A binder at this site has to cover exposed aromatic and methionine side chains while accommodating the carboxylates and amides among them, polar groups that are costly to bury without a partner. The surface is mostly helical and belongs to a DNA mimic protein DMP19 C-terminal domain-containing protein from Bacillota.

Target sequence: MNFIDKAYEQHLTGDDFLQAMSNIYAEPEVYKILNKYPTFVADVILIIDYDTALQMDGLDDVISGNLSSRYTEIVAALERCGAQQEASILKRAKELYNTNRDSYDEEYDAIFNQIALHNDYDGFWDIIRAYIDKNLH

Starting minibinder, 66 residues: SPIDLYVSKLALDLLDEPNDTKMHRDYVRRKLSNFKLSDEEVDEGVEKIIAAKKVVRANYEKAYGQ

A model of the two together, with the target as the first chain:
């Protein structure tokens, strides 16, 4: 029984369910079967990946670094969960990176200070927890 | 956000490092310094990550025959 099945069996909700999804890094075989679960499960796991990348490697990792191959999926997951402001900030950063690298480099710190990690981080996770609870009921 | 979101990821990233030295504990602490965490959360996080590495290693050996 994997960590997703356990979370459902234990009737985990909100933050408890969110915390359980971080076990993806301990049970990597679950990546192969995420399509067997509701879309919100994969969305939450990807949002955890996004947040971890921001904290360890910064906004560059999402825009041009290792996680940039998942950029489109990250934006889609953020939009599905209701984090529209976060998605909007990422789109602005990506557009600048693609069209005007000098402006991207100049504005980088200002953009990074607008993302939820540095601007209402608790509110961001409130949105994700609400998304979880909405999809569990 | 609670430290528990990052425990398994950091345990995985640090999997090849030895668990039980002061030097390794100090290294884990430095990795956590980039996170928005209190000193108490960092202290607990270090021990949780060290403990989680044993579990993560066992799961990877089971899955991939390491």
């Amino acid at each position: 029984m994997n960590f997703i099945d356990k979370a459902y069996e234990q009737h985990l909700t909100g933050d408890d369910f969110l915390q359980a999804m971080s076990n993806i890094y301990a049970e990597p075989e679950v990546y192969k079967i995420l399509n067997k679960y509701p879309t919100f499960v994969a969305d939450v796991i990807l949002i955890i990946d996004y947040d971890t990348a921001l904290q360890m490697d910064g906004l560059d990792d999402v825009i041009s670094g290792n996680l940039s191959s998942r950029y489109t999926e990250i934006v889609a997951a953020l939009e599905r969960c209701g984090a529209q402001q976060e998605a909007s900030i990422l789109k602005r950063a990506k557009e600048l990176y693609n069209t005007n690298r000098d402006s991207y480099d100049e504005e980088y710190d200002a953009i990074f200070n607008q993302i939820a990690l540095h601007n209402d981080y608790d509110g961001f996770w409130d949105i994700i927890r609400a998304y979880i609870d909405k999809n569990l009921h | 956000s609670p430290i528990d979101l990052y425990v398994s990821k950091l345990a995985l990233d640090l999997l090849d490092e030895p668990n039980d030295t002061k030097m390794h504990r100090d290294y884990v602490r430095r990795k956590l310094s980039n996170f928005k965490l209190s000193d108490e959360e960092v202290d607990e996080g270090v021990e949780k990550i060290i403990a989680a590495k044993k579990v993560v290693r066992a799961n990877y050996e089971k899955a991939y025959g390491q």

All structures and binding changes here are computational predictions, with nothing measured in the lab. The starting binder meets the target through helix 1, helix 3 and a loop. Mutations always refer to the binder.

## L5Y

Leu5, in binder helix 1, rests against target Leu18, Gln19, Ile48 and Trp125, with a backbone hydrogen bond to Gln19. The L5Y variant shows far poorer predicted binding and is dropped. No reliable bound arrangement emerges, possibly because the recess is too tight for a rigid ring.

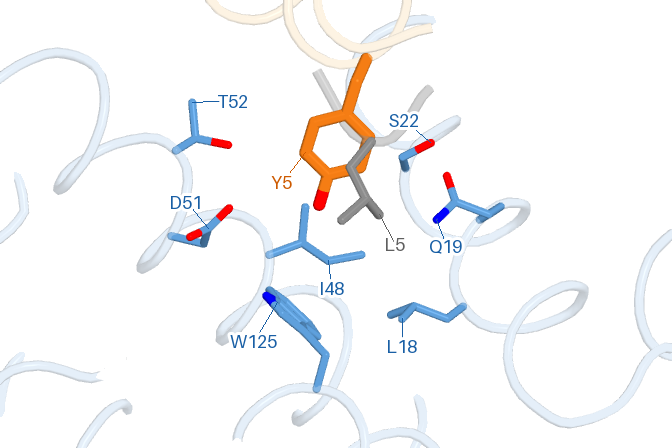
L5Y, with the old side chain gray, the new one orange and target residues blue, including Leu18, Gln19, Ile48 and Trp125. In every panel, a dashed line is a polar contact in that particular model; the discussion ignores those that don't recur across predictions.

## V56F

Val56, in binder helix 3, touches target Ala26. Under V56F, modelled binding is much worse, so valine stays. The binder can no longer be placed with confidence, which suggests that a phenyl ring crowds this close approach.

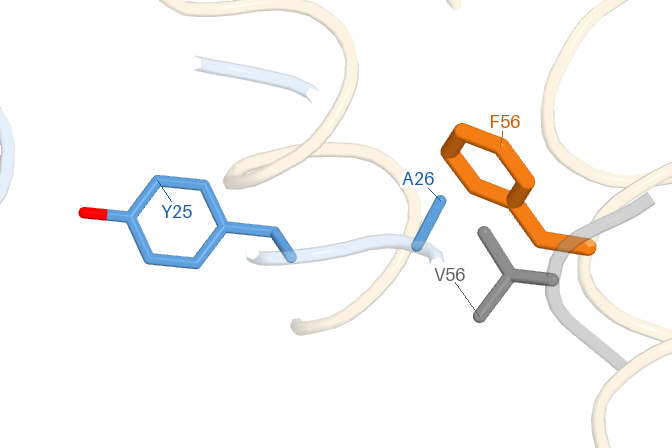
V56F beside target Tyr25 and Ala26.

## S8N

Ser8, in binder helix 1, lies against target Tyr25. Put simply, S8N is predicted to leave the binder sticking about as tightly as before. Asparagine keeps that contact, reaches target Ala26 and hydrogen-bonds to Asn23, perhaps only repaying the cost of shedding water. Serine is retained.

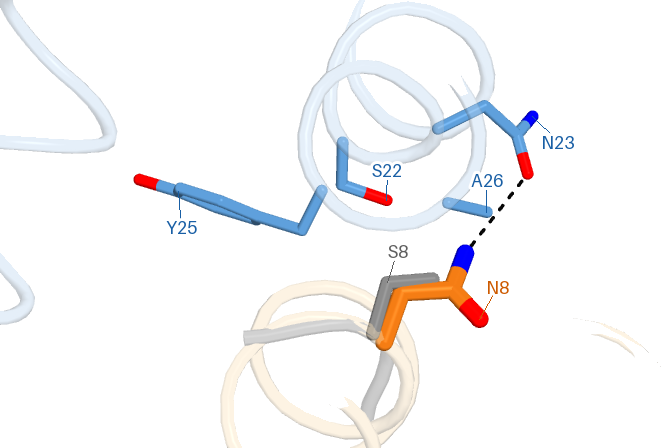
S8N with target Asn23, Tyr25 and Ala26.

## P2R

Pro2, at the start of binder helix 1, has no lasting target contact. Per the model, binding after P2R moves upward. Arginine lies against target Tyr121 and forms a salt bridge with Asp122, probably helping by extending the interface to a complementary charge. P2R enters the working design.

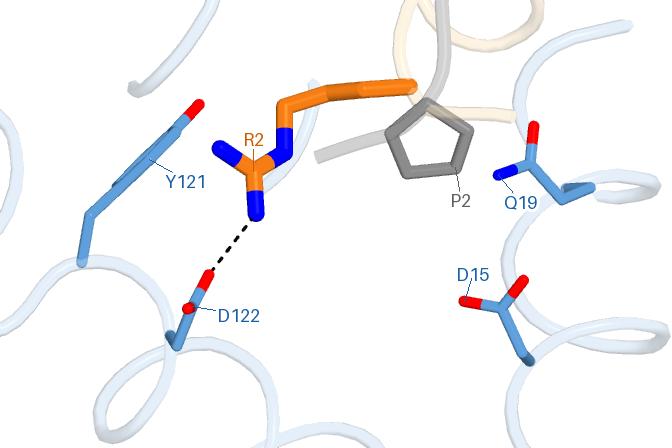
P2R with target Tyr121 and Asp122.

## S38T

Ser38 sits in a binder loop, clear of the target. With S38T applied, predicted binding is roughly maintained, and the mutation is not adopted. Threonine makes no contact either, although binder Tyr64 settles against target Pro28 elsewhere.

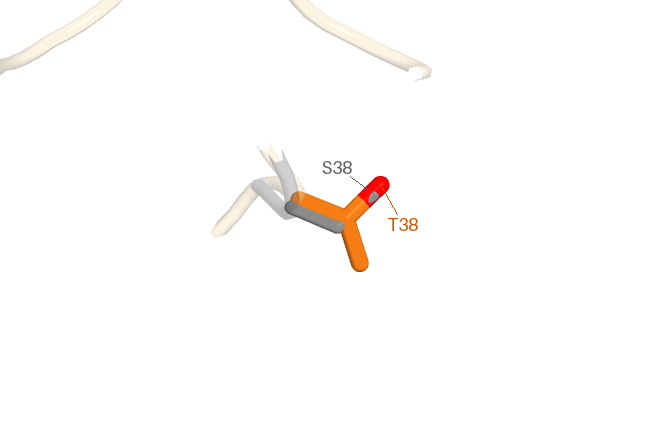
S38T, with no target residue near enough to draw.

## Y6R

Tyr6, in binder helix 1, hydrogen-bonds to target Asp51, Gln55 and Tyr121 and presses against Asp51 and Thr52. The Y6R variant shows far poorer computed binding and is discarded. No dependable complex is predicted. Despite the nearby acid, a positive charge apparently cannot replace the ring and its hydroxyl.

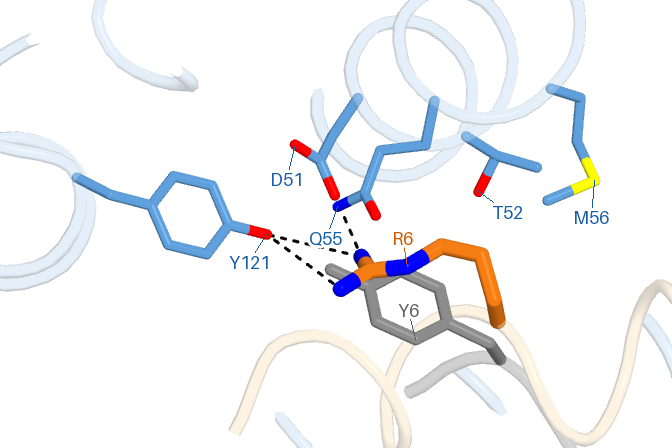
Y6R among target Asp51, Thr52, Gln55 and Tyr121.

## V56I/A63Y

In binder helix 3, Val56 touches target Ala26, while Ala63 only grazes target Glu29. Under V56I/A63Y, predicted binding is much better, and both mutations join the working design.

Ile56 keeps the Ala26 contact and Tyr63 lies against Glu29. Binder Tyr6 gains contact with target Gln55 and Met56, and binder Lys9 with Met56. In this model, binder Arg2 loses its contacts and Ser1 its backbone hydrogen bond to target Gln19. The larger side chains may seat the binder more snugly, but neither can be credited alone.

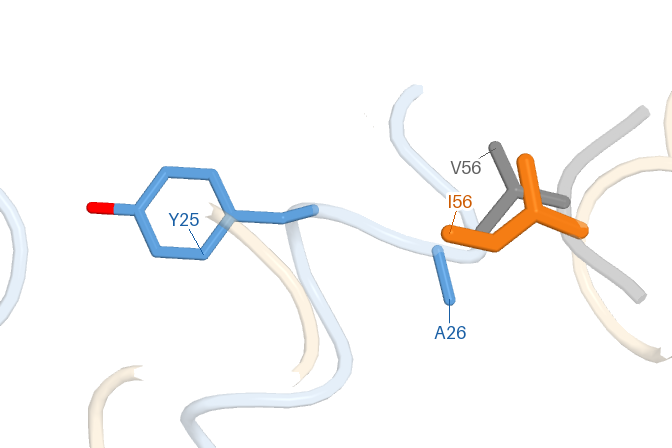
V56I beside target Tyr25 and Ala26.

## S38T revisited

Binder Ser38 still makes no target contact in the working design. This time, S38T is predicted to make the binder stick more tightly, and it is carried forward. Threonine also stays clear of the target, so the contacts explain neither the gain nor the difference from the earlier result.

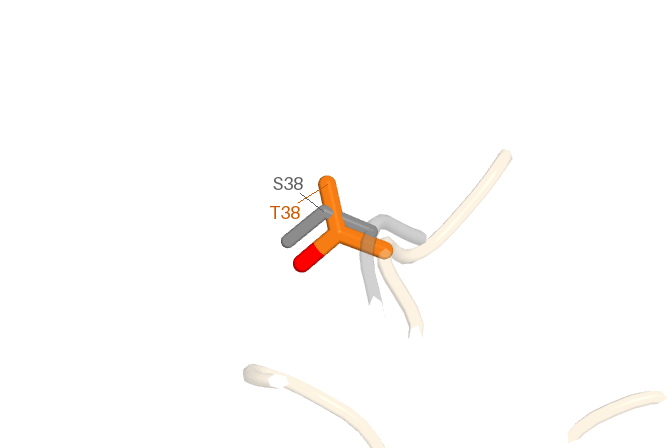
S38T, with no target residue within drawing range.

## R2G

In the working design, binder Arg2 again touches target Tyr121 and pairs with Asp122. Per the model, binding after R2G moves downward, so arginine stays. Glycine makes neither contact, supporting the idea that these interactions are useful.

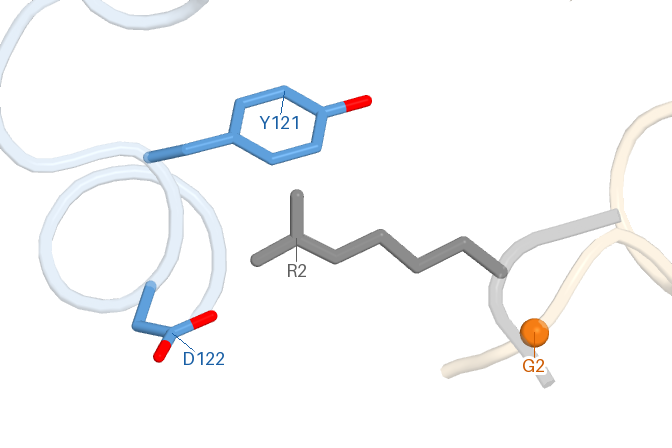
R2G near target Tyr121 and Asp122.

## T21D/A51E

Binder Thr21, in helix 2, and Ala51, in helix 3, both lie outside the interface. With T21D/A51E applied, predicted binding is reduced, and the pair is dropped. Neither new residue engages the target, so contacts offer no explanation. Added negative charge may be unfavorable near an acidic partner.

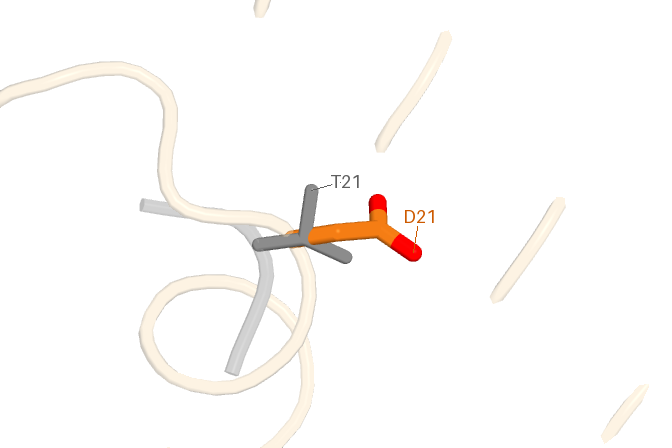
T21D, with no target residue close enough to show.

## R25K/Y60R

Neither Arg25, in binder helix 2, nor Tyr60, in helix 3, consistently touches the target in the working design. The R25K/Y60R variant shows poorer modelled binding and is set aside. The replacements make no lasting contacts, and binder Tyr63 no longer rests on target Glu29. Tyr60 may support Tyr63 from one helical turn away, though the two mutations are not tested separately.

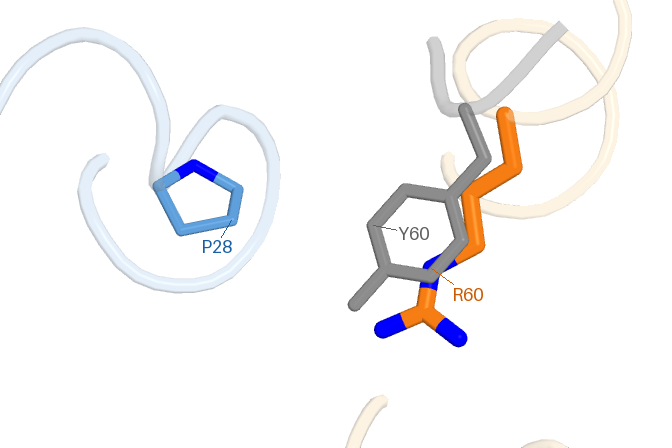
Y60R near target Pro28.

## K9M

Lys9, in binder helix 1, lies across target Tyr25, Thr52 and Met56. Under K9M, computed binding is much worse, and lysine is kept. Methionine holds the first two contacts but loses Met56. Binder Leu5 also loses its packing against target Gln19, while binder Lys31 gains a backbone hydrogen bond to target Gln55. Lysine's reach and charge probably suit this acidic surface even without a salt bridge.

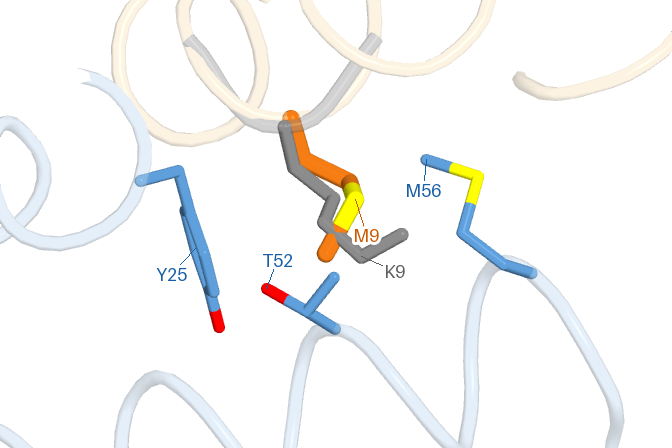
K9M with target Tyr25, Thr52 and Met56.

## Y6F

Binder Tyr6 now hydrogen-bonds to target Asp51 and Tyr121 and touches Asp51, Thr52 and Gln55. Put simply, Y6F is expected to make the binder stick far less tightly, so tyrosine remains. Phenylalanine sits against target Thr52, Gln55 and Met56, and binder Asn34 picks up Gln55, but both hydrogen bonds vanish. Since only the hydroxyl is removed, those bonds are the likely reason.

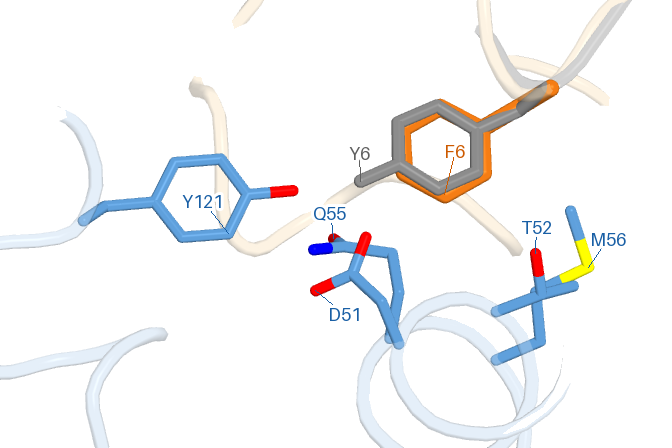
Y6F among target Asp51, Thr52, Gln55, Met56 and Tyr121.

## F35Y/N59H

Binder loop residue Phe35 touches target Gln55 and Tyr121, and Asn59, in binder helix 3, hydrogen-bonds to the backbone of target Ala26. Per the model, binding after F35Y/N59H falls below that of the working design, and neither mutation is kept.

Tyr35 retains only Gln55. His59 trades the backbone bond for one to target Glu29 and touches Glu27 and Glu29, while binder Leu12 gains contact with target Tyr25. Either lost interaction could account for the decline.

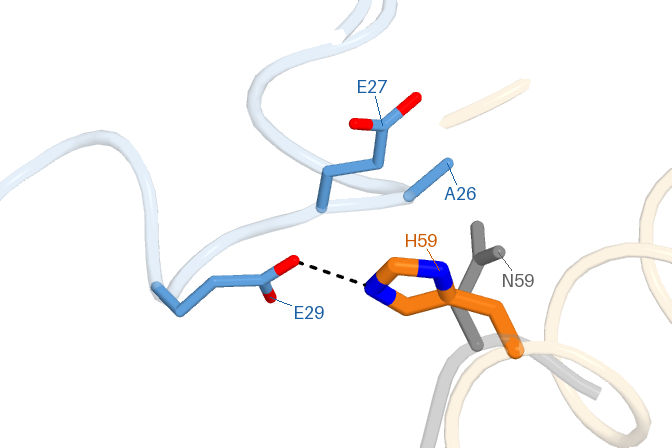
N59H with target Ala26, Glu27 and Glu29.

## K31F

Lys31, in binder helix 2, leans on target Met56 and forms a salt bridge with Asp57. With K31F applied, binding is predicted to be reduced, so lysine stays. Phenylalanine touches target Gln55 and Met56 but cannot pair with the acid, and binder Leu10 loses Met56. These losses apparently outweigh new contacts from binder Leu5, Leu12 and Asn34 to target Leu18, Tyr25 and Leu117, respectively.

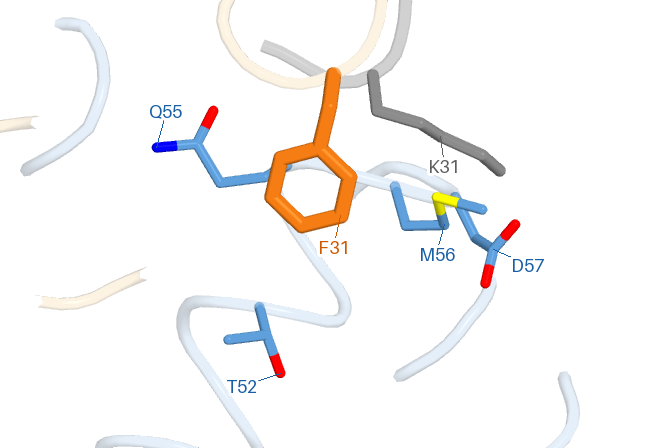
K31F beside target Gln55, Met56 and Asp57.

## L5Q

Binder Leu5 now rests against target Gln19 and Trp125. The L5Q variant shows poorer predicted binding and is not adopted. Glutamine keeps both contacts and adds hydrogen bonds to target Gln19 and Asp51. Burying its amide probably costs more than those bonds return.

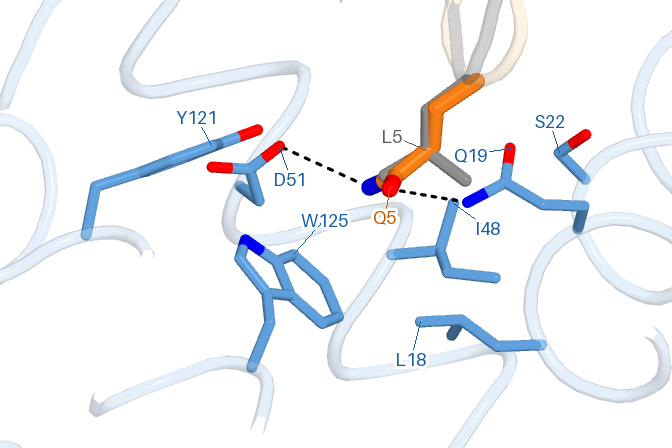
L5Q with target Gln19, Asp51 and Trp125.

## What the target wants

The best design carries P2R/S38T/V56I/A63Y, has a confidently modelled interface and is predicted to bind far better than the start.

Its sequence: SRIDLYVSKLALDLLDEPNDTKMHRDYVRRKLSNFKLTDEEVDEGVEKIIAAKKVIRANYEKYYGQ

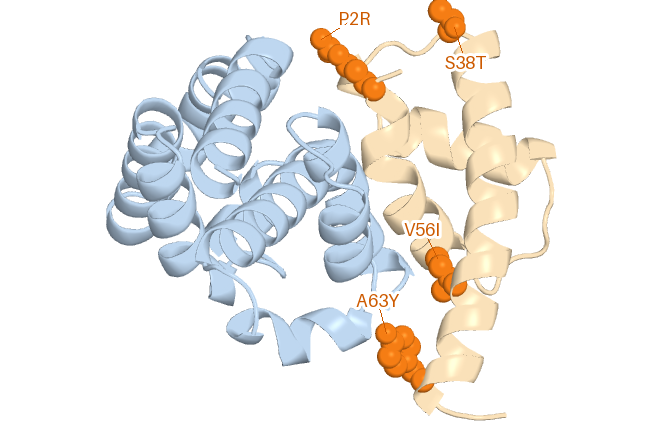
The final complex, with the target pale blue, the binder pale orange and side chains that differ from the start as orange spheres.

The predictions favor an interface built around binder helix 1. Position 5 suits leucine against target Trp125, in preference to tyrosine or glutamine. Position 6 calls for tyrosine, whose hydroxyl can bond to target Asp51 and Tyr121, and position 9 for lysine across target Tyr25, Thr52 and Met56. Binder Arg2 and Lys31 supply positive partners for target Asp122 and Asp57.

On helix 3, the predictions favor Ile56 and Tyr63 as a pair, facing target Ala26 and Glu27/Glu29. They also support retaining binder Phe35, Asn59 and Tyr60, although that evidence comes from double mutations. Binder Thr38 helps in only one of two backgrounds, for no visible reason.

The modelled results argue against aromatic rings at binder positions 5 and 56, replacing interface lysines with hydrophobic residues and, more tentatively, adding acids. An extra hydrogen bond is not by itself a sign of better predicted binding.